The target is a MobV family relaxase from Enterobacteriaceae, and the sequence used here is: MYAICRVGKIKSQSQLSQAQSHNLRQRETFNADPLKTSNNEILYGSPFVRDDVNKRLEESGVKIRKDSVLCAEMILTASPEFFNTDNSFKEWKNENLNFLKNKYGENLINVIIHNDEKTPHLHAIITPIISDKNNNRLSMKEFYQ

The starting binder is an antibody Fv, a heavy and a light variable domain, with residues counted straight along each chain: VH: DVQLQESGPSLVKPSQTLSLTCSVTGDSITNGLWSWIRKFPGNRLEYMGYVFNGGSEFYNPSLKSRISITRDTSKNQYYLDLNSVTTEDTATYYCANDLGAYWGQGTLVTVSA VL: DIVLTQSPATLSVTPGNSVSLSCRASQSIGDLLHWYQQKSHESPRLLIKAASTLLSGIPSRFSGSGSGTDFTLSINSVETEDFGMYFCQQFLSSLLTFGGGTKLEIK

In silico complex, binder last:
Amino acid sequence: MYAICRVGKIKSQSQLSQAQSHNLRQRETFNADPLKTSNNEILYGSPFVRDDVNKRLEESGVKIRKDSVLCAEMILTASPEFFNTDNSFKEWKNENLNFLKNKYGENLINVIIHNDEKTPHLHAIITPIISDKNNNRLSMKEFYQ
Amino acid sequence: DVQLQESGPSLVKPSQTLSLTCSVTGDSITNGLWSWIRKFPGNRLEYMGYVFNGGSEFYNPSLKSRISITRDTSKNQYYLDLNSVTTEDTATYYCANDLGAYWGQGTLVTVSA
Amino acid sequence: DIVLTQSPATLSVTPGNSVSLSCRASQSIGDLLHWYQQKSHESPRLLIKAASTLLSGIPSRFSGSGSGTDFTLSINSVETEDFGMYFCQQFLSSLLTFGGGTKLEIK
């Protein structure tokens, strides 16, 4: 039973808007079957990923270059055997949400849970801002070392 | 099934604070986005603001100095306070969730001396 | 602010005919646009999310199309229950904005 972590890159305003649109389209607005859980529940942050990322980037004062990674997309899951009770799923969800909050602080922008038919997983949006005293910069490489 | 119901005064005097309550049944307000929207005479809709996960808020900049949206998760209610109202704040006030998937029935608030 | 301009302001139609309602955005919003119906003395009702996704329980005579800045709500063979106000709303910006509405009325 393992935690699995995958990291992706978002480099453009269009990709931010696409991520936001994807979450909107996957959310069930009128789920009439209470035995089926809604997909794409937001656990942290707002639905407005583009504006939230841009606000964090602006407030941090980082310079944005043509090749900058604006945010990382982190995917957390575990092996199917780990999710054999409701309590193990709830504990896993809460533990990983707390881990993300503690590790990334102000850089944690958004966390969404995907409750599809396979293994549940968390999608996190994280700005790769490195703070050196009064200097902030974007660095995907340094952020994930 | 999710239901939202606005409650509060229908008449408020200028310079006072307009306070409304949205009572929610069928879902918990601890997650998701819970908003206030108003409709002016003449059918113009204005998004006032919302609260979402962890009690964070967004307010329309045109209202930012006057508006407060708060919640009480133990009562499953969230609230609108609009300070220093004028007759231009006369509108039907709605609470809504999930960017308008569910709406309350609306409450007309008249601001008049 | 993202401004949504709806046209026409009023659309008169004989039941059985088809209509199209326009919503134009002041900047590209991708497909992040909702359509609402509001009948007299009722709250708004979400018809279409994300430009083209018809909500469960909404009649199939309703459809949405468009992306970027130009969006259309189409009603094939208008029924008497369809008369009322129609609003578009963008979901790209955290400052959510609505269009000015189109009134659909009997001719």

Every structure and every change in binding below is computed, reflecting how a structure prediction model rates each variant's interface, and nothing here has been measured.

## Round 1: light 30 and 94

Engineered into the parent sequence, light glycine 30 to valine plus light serine 94 to arginine is predicted to tighten binding to the target. The pair becomes the new parent. Gly30, in the first light CDR, has no steady contact, while Val30 rests against target Ser17, Gln18 and Ser21. Ser94, in the third light CDR, touches target Phe48 and bonds to Asp51 through both backbone and side chain. Arg94 keeps the Phe48 contact and the backbone bond, and adds salt bridges to Asp51 and Asp52. A positive side chain facing two acids is a plausible contributor, but the two changes come together, so neither can claim the gain.

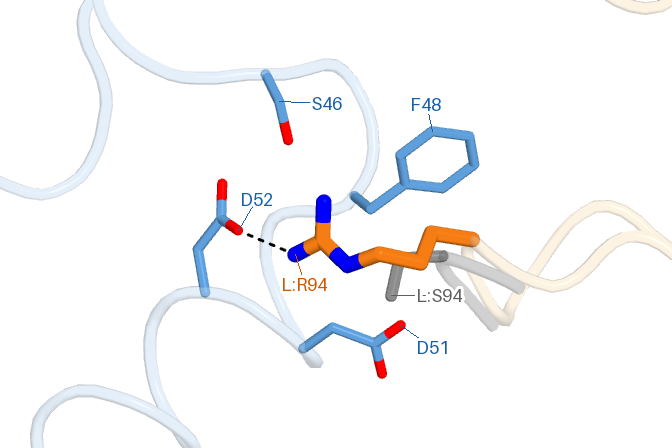
Light serine 94 to arginine near target Ser46, Phe48, Asp51 and Asp52, with the old side chain in gray, the new one in orange and the target's residues in blue. Dashes in these pictures mark polar contacts in a single prediction; the description keeps to bonds found in a majority of the models.

## Round 2: heavy 56

In our computational screen, heavy serine 56 to isoleucine is predicted to leave binding unchanged, so the parent sequence stays. Ser56, in the second heavy CDR, has no steady target contact, and Ile56 only grazes target Gly45. A greasy side chain probably needs more of a surface to rest on than that before it pays off.

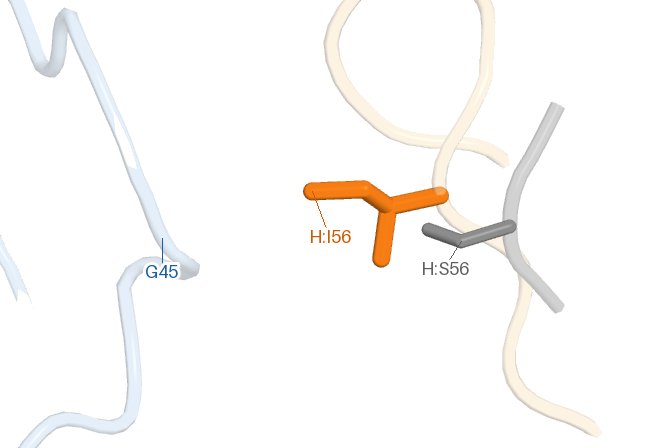
Heavy serine 56 to isoleucine, with target Gly45.

## Round 3: heavy 57

Here's the takeaway for heavy glutamate 57 to aspartate: predicted binding holds steady, and the parent sequence is kept. This residue of the second heavy CDR has no steady target contact in either form, and the acidic charge is the same, only on a shorter side chain. Elsewhere, heavy Asp98 loses its salt bridge with target Arg27. Since the prediction doesn't move, that salt bridge probably isn't worth much here.

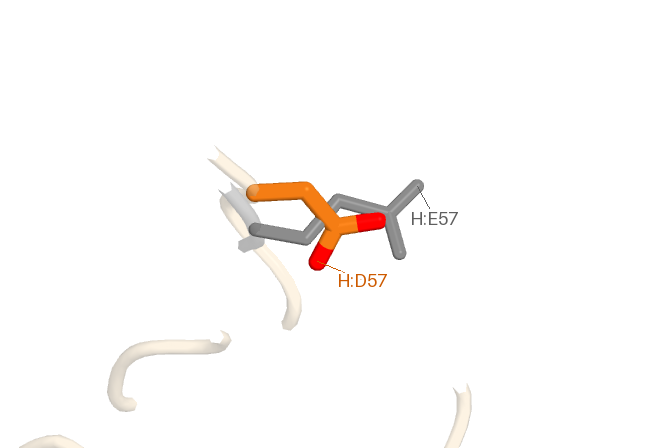
Heavy glutamate 57 to aspartate, with no target residue close enough to be drawn.

## Round 4: heavy 100

In silico, the variant with heavy glycine 100 to proline has better predicted affinity than the parent sequence, and it takes over as parent. Neither Gly100 nor Pro100, in the third heavy CDR, makes a steady contact of its own. The differences are nearby: heavy Leu99 now also rests on target Leu24, and light Arg94 gains a hydrogen bond to target Ser46. Proline is much stiffer than glycine, so it may help hold the loop in a useful shape. That is an inference, since no direct contact explains the gain.

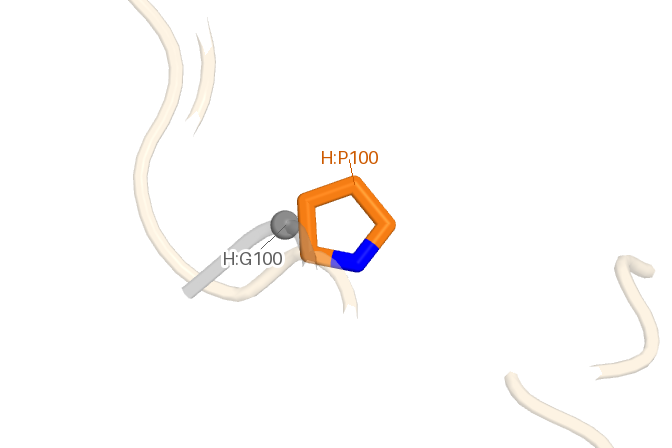
Heavy glycine 100 to proline, with no target residue close enough to be drawn.

## Round 5: light 30 and 32

Given light valine 30 to glutamine and light leucine 32 to methionine, the variant is expected to equal the parent sequence in binding the target, so the parent stays. Val30 touches target Ser17, Gln18 and Ser21. Gln30 keeps only Ser17 of those, but its side chain bonds to the backbone of Ser14. Leu32, also in the first light CDR, sits against target Gln20 and Ser21, and Met32 adds Ser17. This part of the target is rich in polar residues, which may be why glutamine is tolerated.

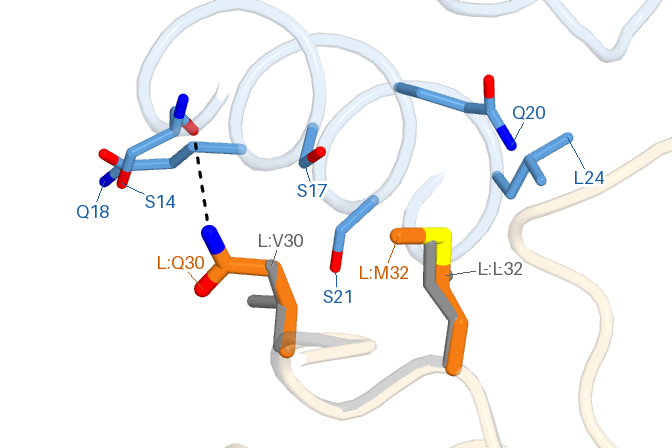
Light valine 30 to glutamine and leucine 32 to methionine, with target Ser14, Ser17, Gln18, Gln20, Ser21 and Leu24.

## Round 6: heavy 98 and light 94

For the variant with heavy aspartate 98 to glycine and light arginine 94 to serine, the predicted strength of binding persists, and the parent sequence remains. Asp98, in the third heavy CDR, has no steady contact by now, and Gly98 comes only marginally close to target Asp33. Arg94 gives up its hydrogen bond to Ser46 and its salt bridge with Asp52. Ser94 still touches Phe48 and bonds to Asp51 through backbone and side chain, and neighboring light Ser93 adds another bond to Asp51. Those polar contacts may make up for the lost charge, though the binding pose also shifts and the two changes aren't separated.

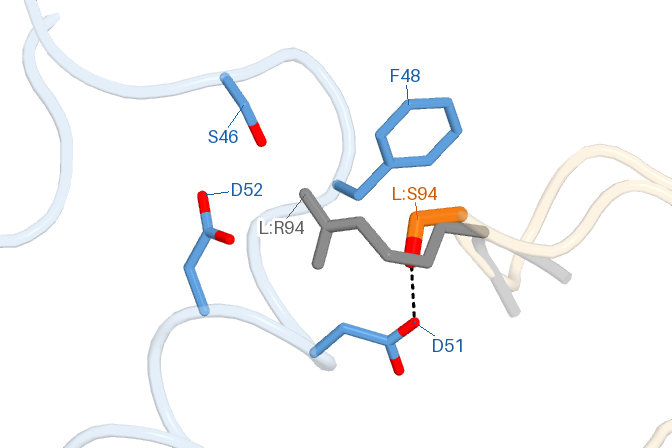
Light arginine 94 to serine, with target Ser46, Phe48, Asp51 and Asp52.

## Round 7: heavy 52 and light 31

Engineered into the parent sequence, heavy phenylalanine 52 to asparagine with light aspartate 31 to tyrosine is predicted to loosen binding to the target. The parent is retained. Phe52, in the second heavy CDR, rests on target Ser46 and Pro47, while Asn52 reaches nothing steadily. Asp31, in the first light CDR, has a hydrogen bond to Ser21 and a salt bridge with Arg25. Tyr31 touches both residues and bonds to the backbone of Ser21 and His22, but has no charge to offer Arg25. The pose shifts too, and heavy Leu99 loses Leu24. Tyrosine's extra bulk may be a factor, but this pair can't say which change does the harm.

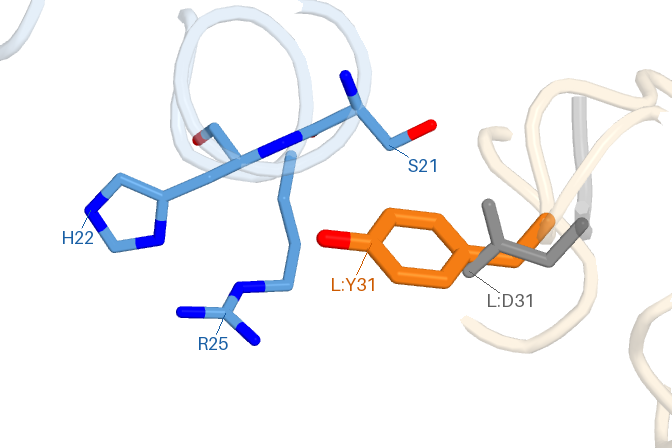
Light aspartate 31 to tyrosine, with target Ser21, His22 and Arg25.

## Round 8: light 92

In our computational screen, light leucine 92 to phenylalanine is predicted to weaken binding by a large margin, so the parent sequence stands. Leu92, in the third light CDR, sits against target Ser17 and Arg50, with a backbone bond to Gln20. Phe92 keeps Arg50 and the backbone bond, and gains a backbone bond to Arg50, but loses Ser17. Around it, light Val30 loses Ser17 and Gln18, and light Gln27 loses its bond to Arg50. The larger, flatter ring probably fits poorly in the space leucine fills.

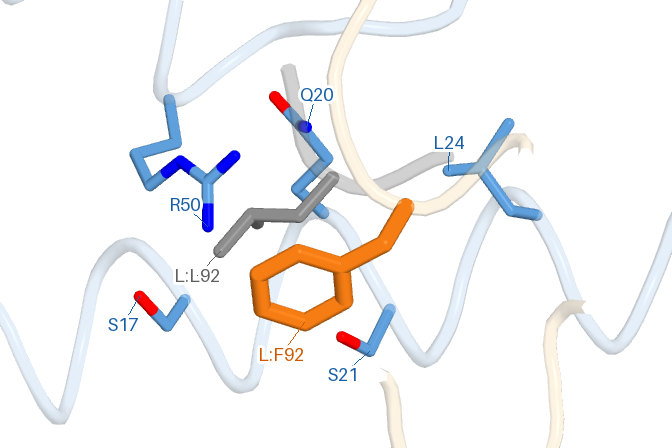
Light leucine 92 to phenylalanine, with target Ser17, Gln20, Ser21, Leu24 and Arg50.

## Round 9: heavy 31

Here's the takeaway for heavy asparagine 31 to tyrosine: predicted binding holds steady, with no change of parent. The binder's Asn31, in the first heavy CDR, makes only a glancing contact with the target's own Asn31. Tyr31 settles more firmly against target Asn31 and Ala32. These are small neighbors, so the big ring may have little to grip.

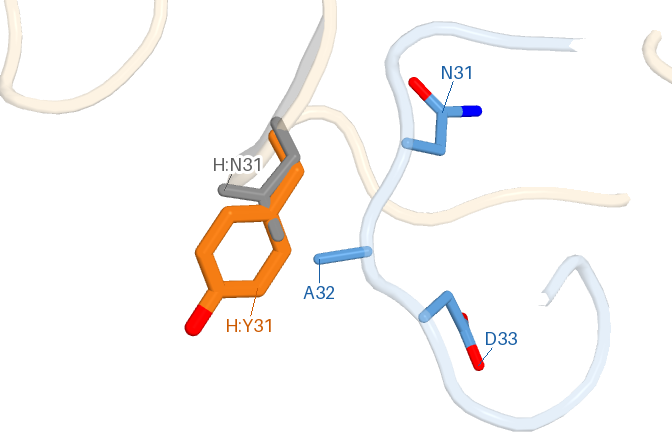
Heavy asparagine 31 to tyrosine, with target Asn31, Ala32 and Asp33.

## Round 10: heavy 52

In silico, the affinity of the variant with heavy phenylalanine 52 to serine is predicted to be on par with the parent sequence, which is kept. Ser52 loses the contacts Phe52 has with target Ser46 and Pro47, and light Gln27 loses its bond to Arg50. Meanwhile heavy Leu99 picks up Pro47, which may partly cover the gap. So losing the aromatic ring at 52 isn't costly in itself, which makes it a weak explanation for round 7.

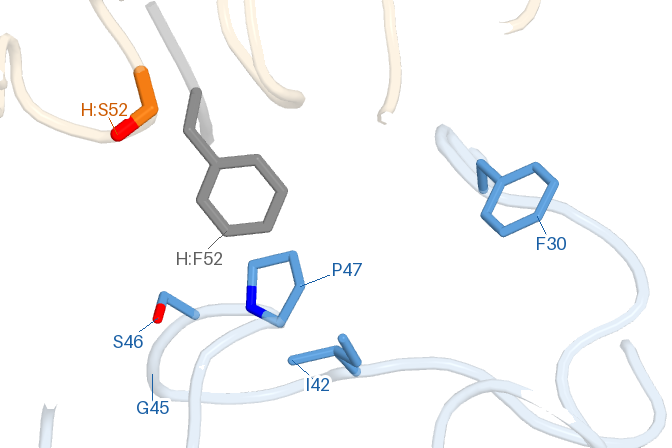
Heavy phenylalanine 52 to serine, with target Phe30, Ile42, Gly45, Ser46 and Pro47.

## Round 11: light 92

Given light leucine 92 to tryptophan, the variant is expected to fall far short of the parent sequence in binding the target, and the parent stays. Trp92 keeps every contact Leu92 has: Ser17, Arg50 and the backbone bond to Gln20. The trouble seems to lie around it. The pose shifts, light Gln27 loses Arg50, Val30 loses Gln18 and Asp31 loses its bond to Ser21. New heavy-chain contacts, Phe52 with Gly45 and Asn53 with the backbone of Ile42, don't compensate. As with phenylalanine, sheer size is the likeliest problem.

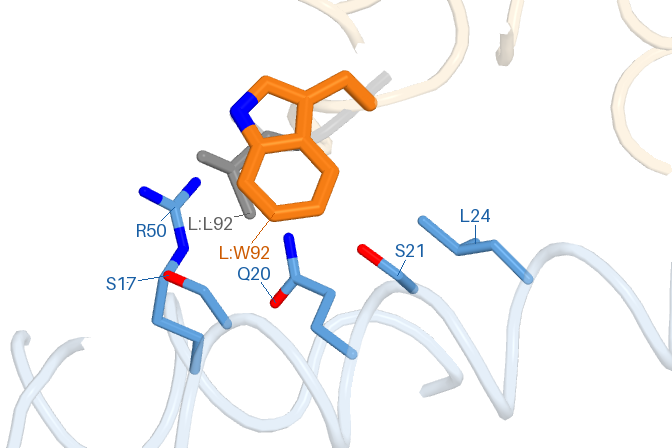
Light leucine 92 to tryptophan, with target Ser17, Gln20, Ser21, Leu24 and Arg50.

## Round 12: light 31

For the variant with light aspartate 31 to serine, the predicted strength of binding persists, and the parent sequence is unchanged. Asp31's hydrogen bond to Ser21 and salt bridge with Arg25 both go, leaving Ser31 just brushing Ser21. Light Lys49 gains a bond to the backbone of target Arg27, which may offset some of that. Either way, the charge at 31 looks dispensable, so its loss doesn't readily explain round 7.

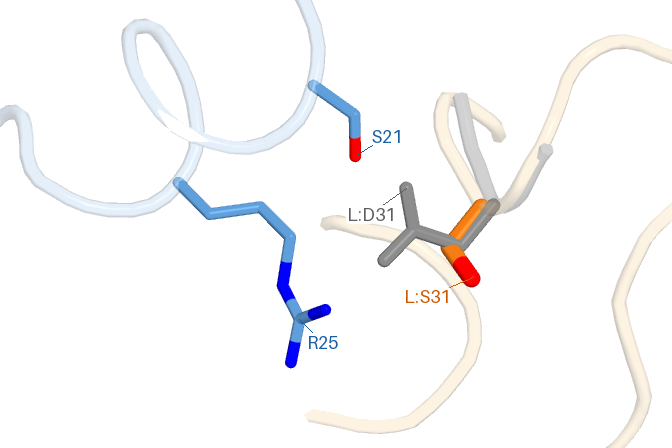
Light aspartate 31 to serine, with target Ser21 and Arg25.

## Round 13: heavy 99 and light 94

Engineered into the parent sequence, heavy leucine 99 to isoleucine with light arginine 94 to tyrosine is predicted to loosen binding to the target, so the parent is not replaced. Leu99, in the third heavy CDR, touches target Leu24 and Phe48, and Ile99 keeps only Leu24. Tyr94 retains Phe48, Asp51 and the backbone bond to Asp51, but loses Ser46 and the salt bridge with Asp52. Round 6 gives up those same two contacts without a predicted penalty, so the weaker grip on Phe48 at heavy 99 may matter, but the pair leaves this open.

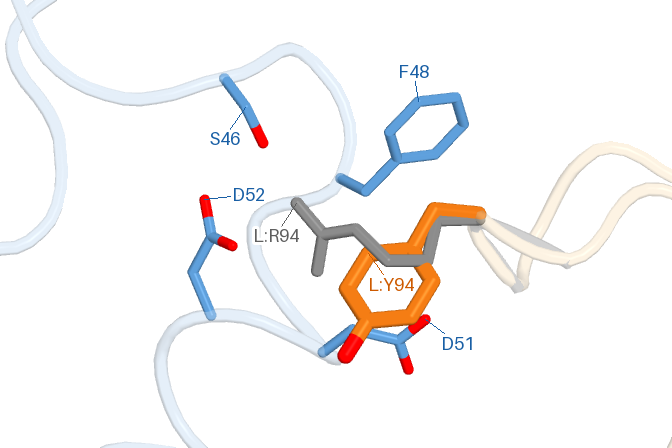
Light arginine 94 to tyrosine, with target Ser46, Phe48, Asp51 and Asp52.

## Round 14: light 27

In our computational screen, light glutamine 27 to leucine is predicted to leave binding unchanged, and the parent sequence stays. Gln27, in the first light CDR, has a hydrogen bond to target Arg50. Leu27 can't form one with its side chain and finds no steady contact instead. That bond apparently adds little.

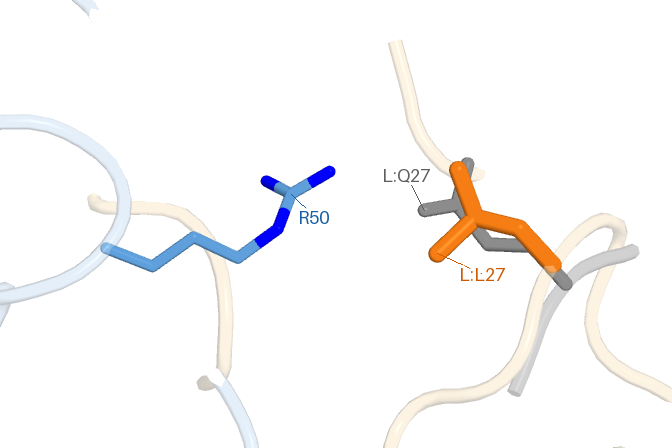
Light glutamine 27 to leucine, with target Arg50.

## Round 15: light 30 and 91

Here's the takeaway for light valine 30 to threonine plus light phenylalanine 91 to tyrosine: predicted binding holds steady, and the parent is kept. Thr30 touches only Gln18, where Val30 also reaches Ser17 and Ser21. Tyr91, in the third light CDR, keeps Phe91's contact with target Leu24 and its backbone bond to Gln20. Both swaps are close in size and shape, which probably explains the tolerance.

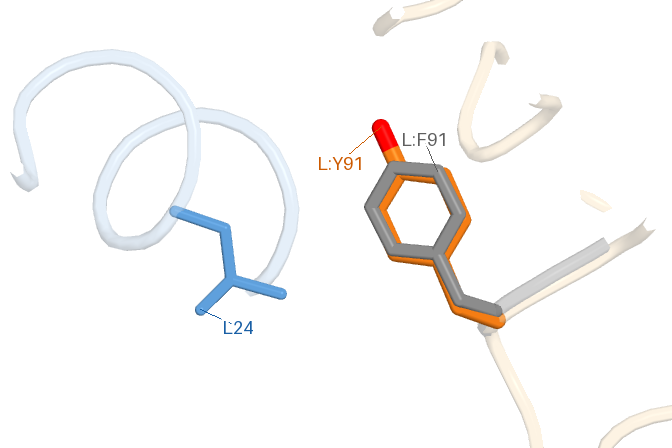
Light phenylalanine 91 to tyrosine, with target Leu24.

## Round 16: light 30 and 94

In silico, the affinity of the variant with light valine 30 to glycine and light arginine 94 to serine is predicted to decline sharply from the parent sequence, which is kept. Gly30 loses all of Val30's contacts. Ser94 loses Ser46 and the Asp52 salt bridge but keeps Phe48 and its bonds to Asp51, and Ser93 again adds one. Serine at 94 also appears in round 6 without a drop, so the missing side chain at 30 is a reasonable suspect, though not an isolated one.

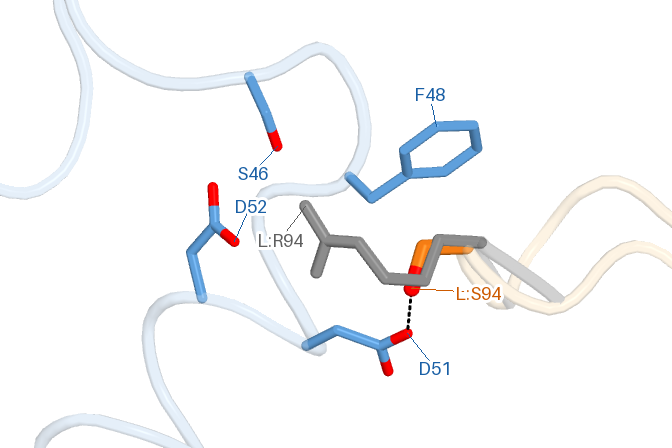
Light arginine 94 to serine, with target Ser46, Phe48, Asp51 and Asp52.

## Where it ends up

The best design is the round 4 parent: the starting antibody with light Val30, light Arg94 and heavy Pro100. It is predicted to bind far better than the start: VH: DVQLQESGPSLVKPSQTLSLTCSVTGDSITNGLWSWIRKFPGNRLEYMGYVFNGGSEFYNPSLKSRISITRDTSKNQYYLDLNSVTTEDTATYYCANDLPAYWGQGTLVTVSA VL: DIVLTQSPATLSVTPGNSVSLSCRASQSIVDLLHWYQQKSHESPRLLIKAASTLLSGIPSRFSGSGSGTDFTLSINSVETEDFGMYFCQQFLSRLLTFGGGTKLEIK

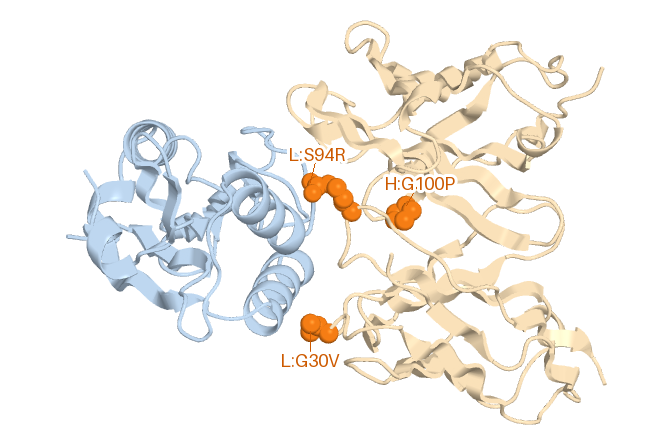
The whole final complex, with the target in pale blue, the binder in pale orange and the side chains that differ from the start as orange spheres.

## What this target wants from a binder

The predictions favor a light chain that fits closely around target Ser17 to Leu24 and Arg50. Light 92 is the clearest case: keep leucine, and avoid phenylalanine and tryptophan, which both cost a lot. Light 30 should have a side chain. Valine, glutamine and threonine all look workable, the last two tested only alongside other changes, while glycine appears in a pair that fails badly. Light 91 accepts phenylalanine or, in a pair, tyrosine.

At light 94, arginine suits the acidic Asp51 and Asp52 and belongs to the best design. Its own share is unsettled, because serine holds up in one pair and not in another, and tyrosine appears only in a losing pair.

On the heavy chain, proline at 100 is the one gain that comes from a single change. Leucine at 99 is worth keeping against Leu24 and Phe48, with isoleucine under suspicion rather than ruled out. Heavy Leu33 and Tyr50 and light Leu96 also rest on Phe48, but they are never varied, so their importance is untested.

Other positions look forgiving: heavy 31, 52, 56 and 57, and light 27 and 31, each take at least one substitution with no predicted loss. Even so, avoid combining asparagine at heavy 52 with tyrosine at light 31. The broader lesson is that a visible hydrogen bond or salt bridge isn't automatically important, and a bulkier side chain can do harm even when it keeps its own contacts.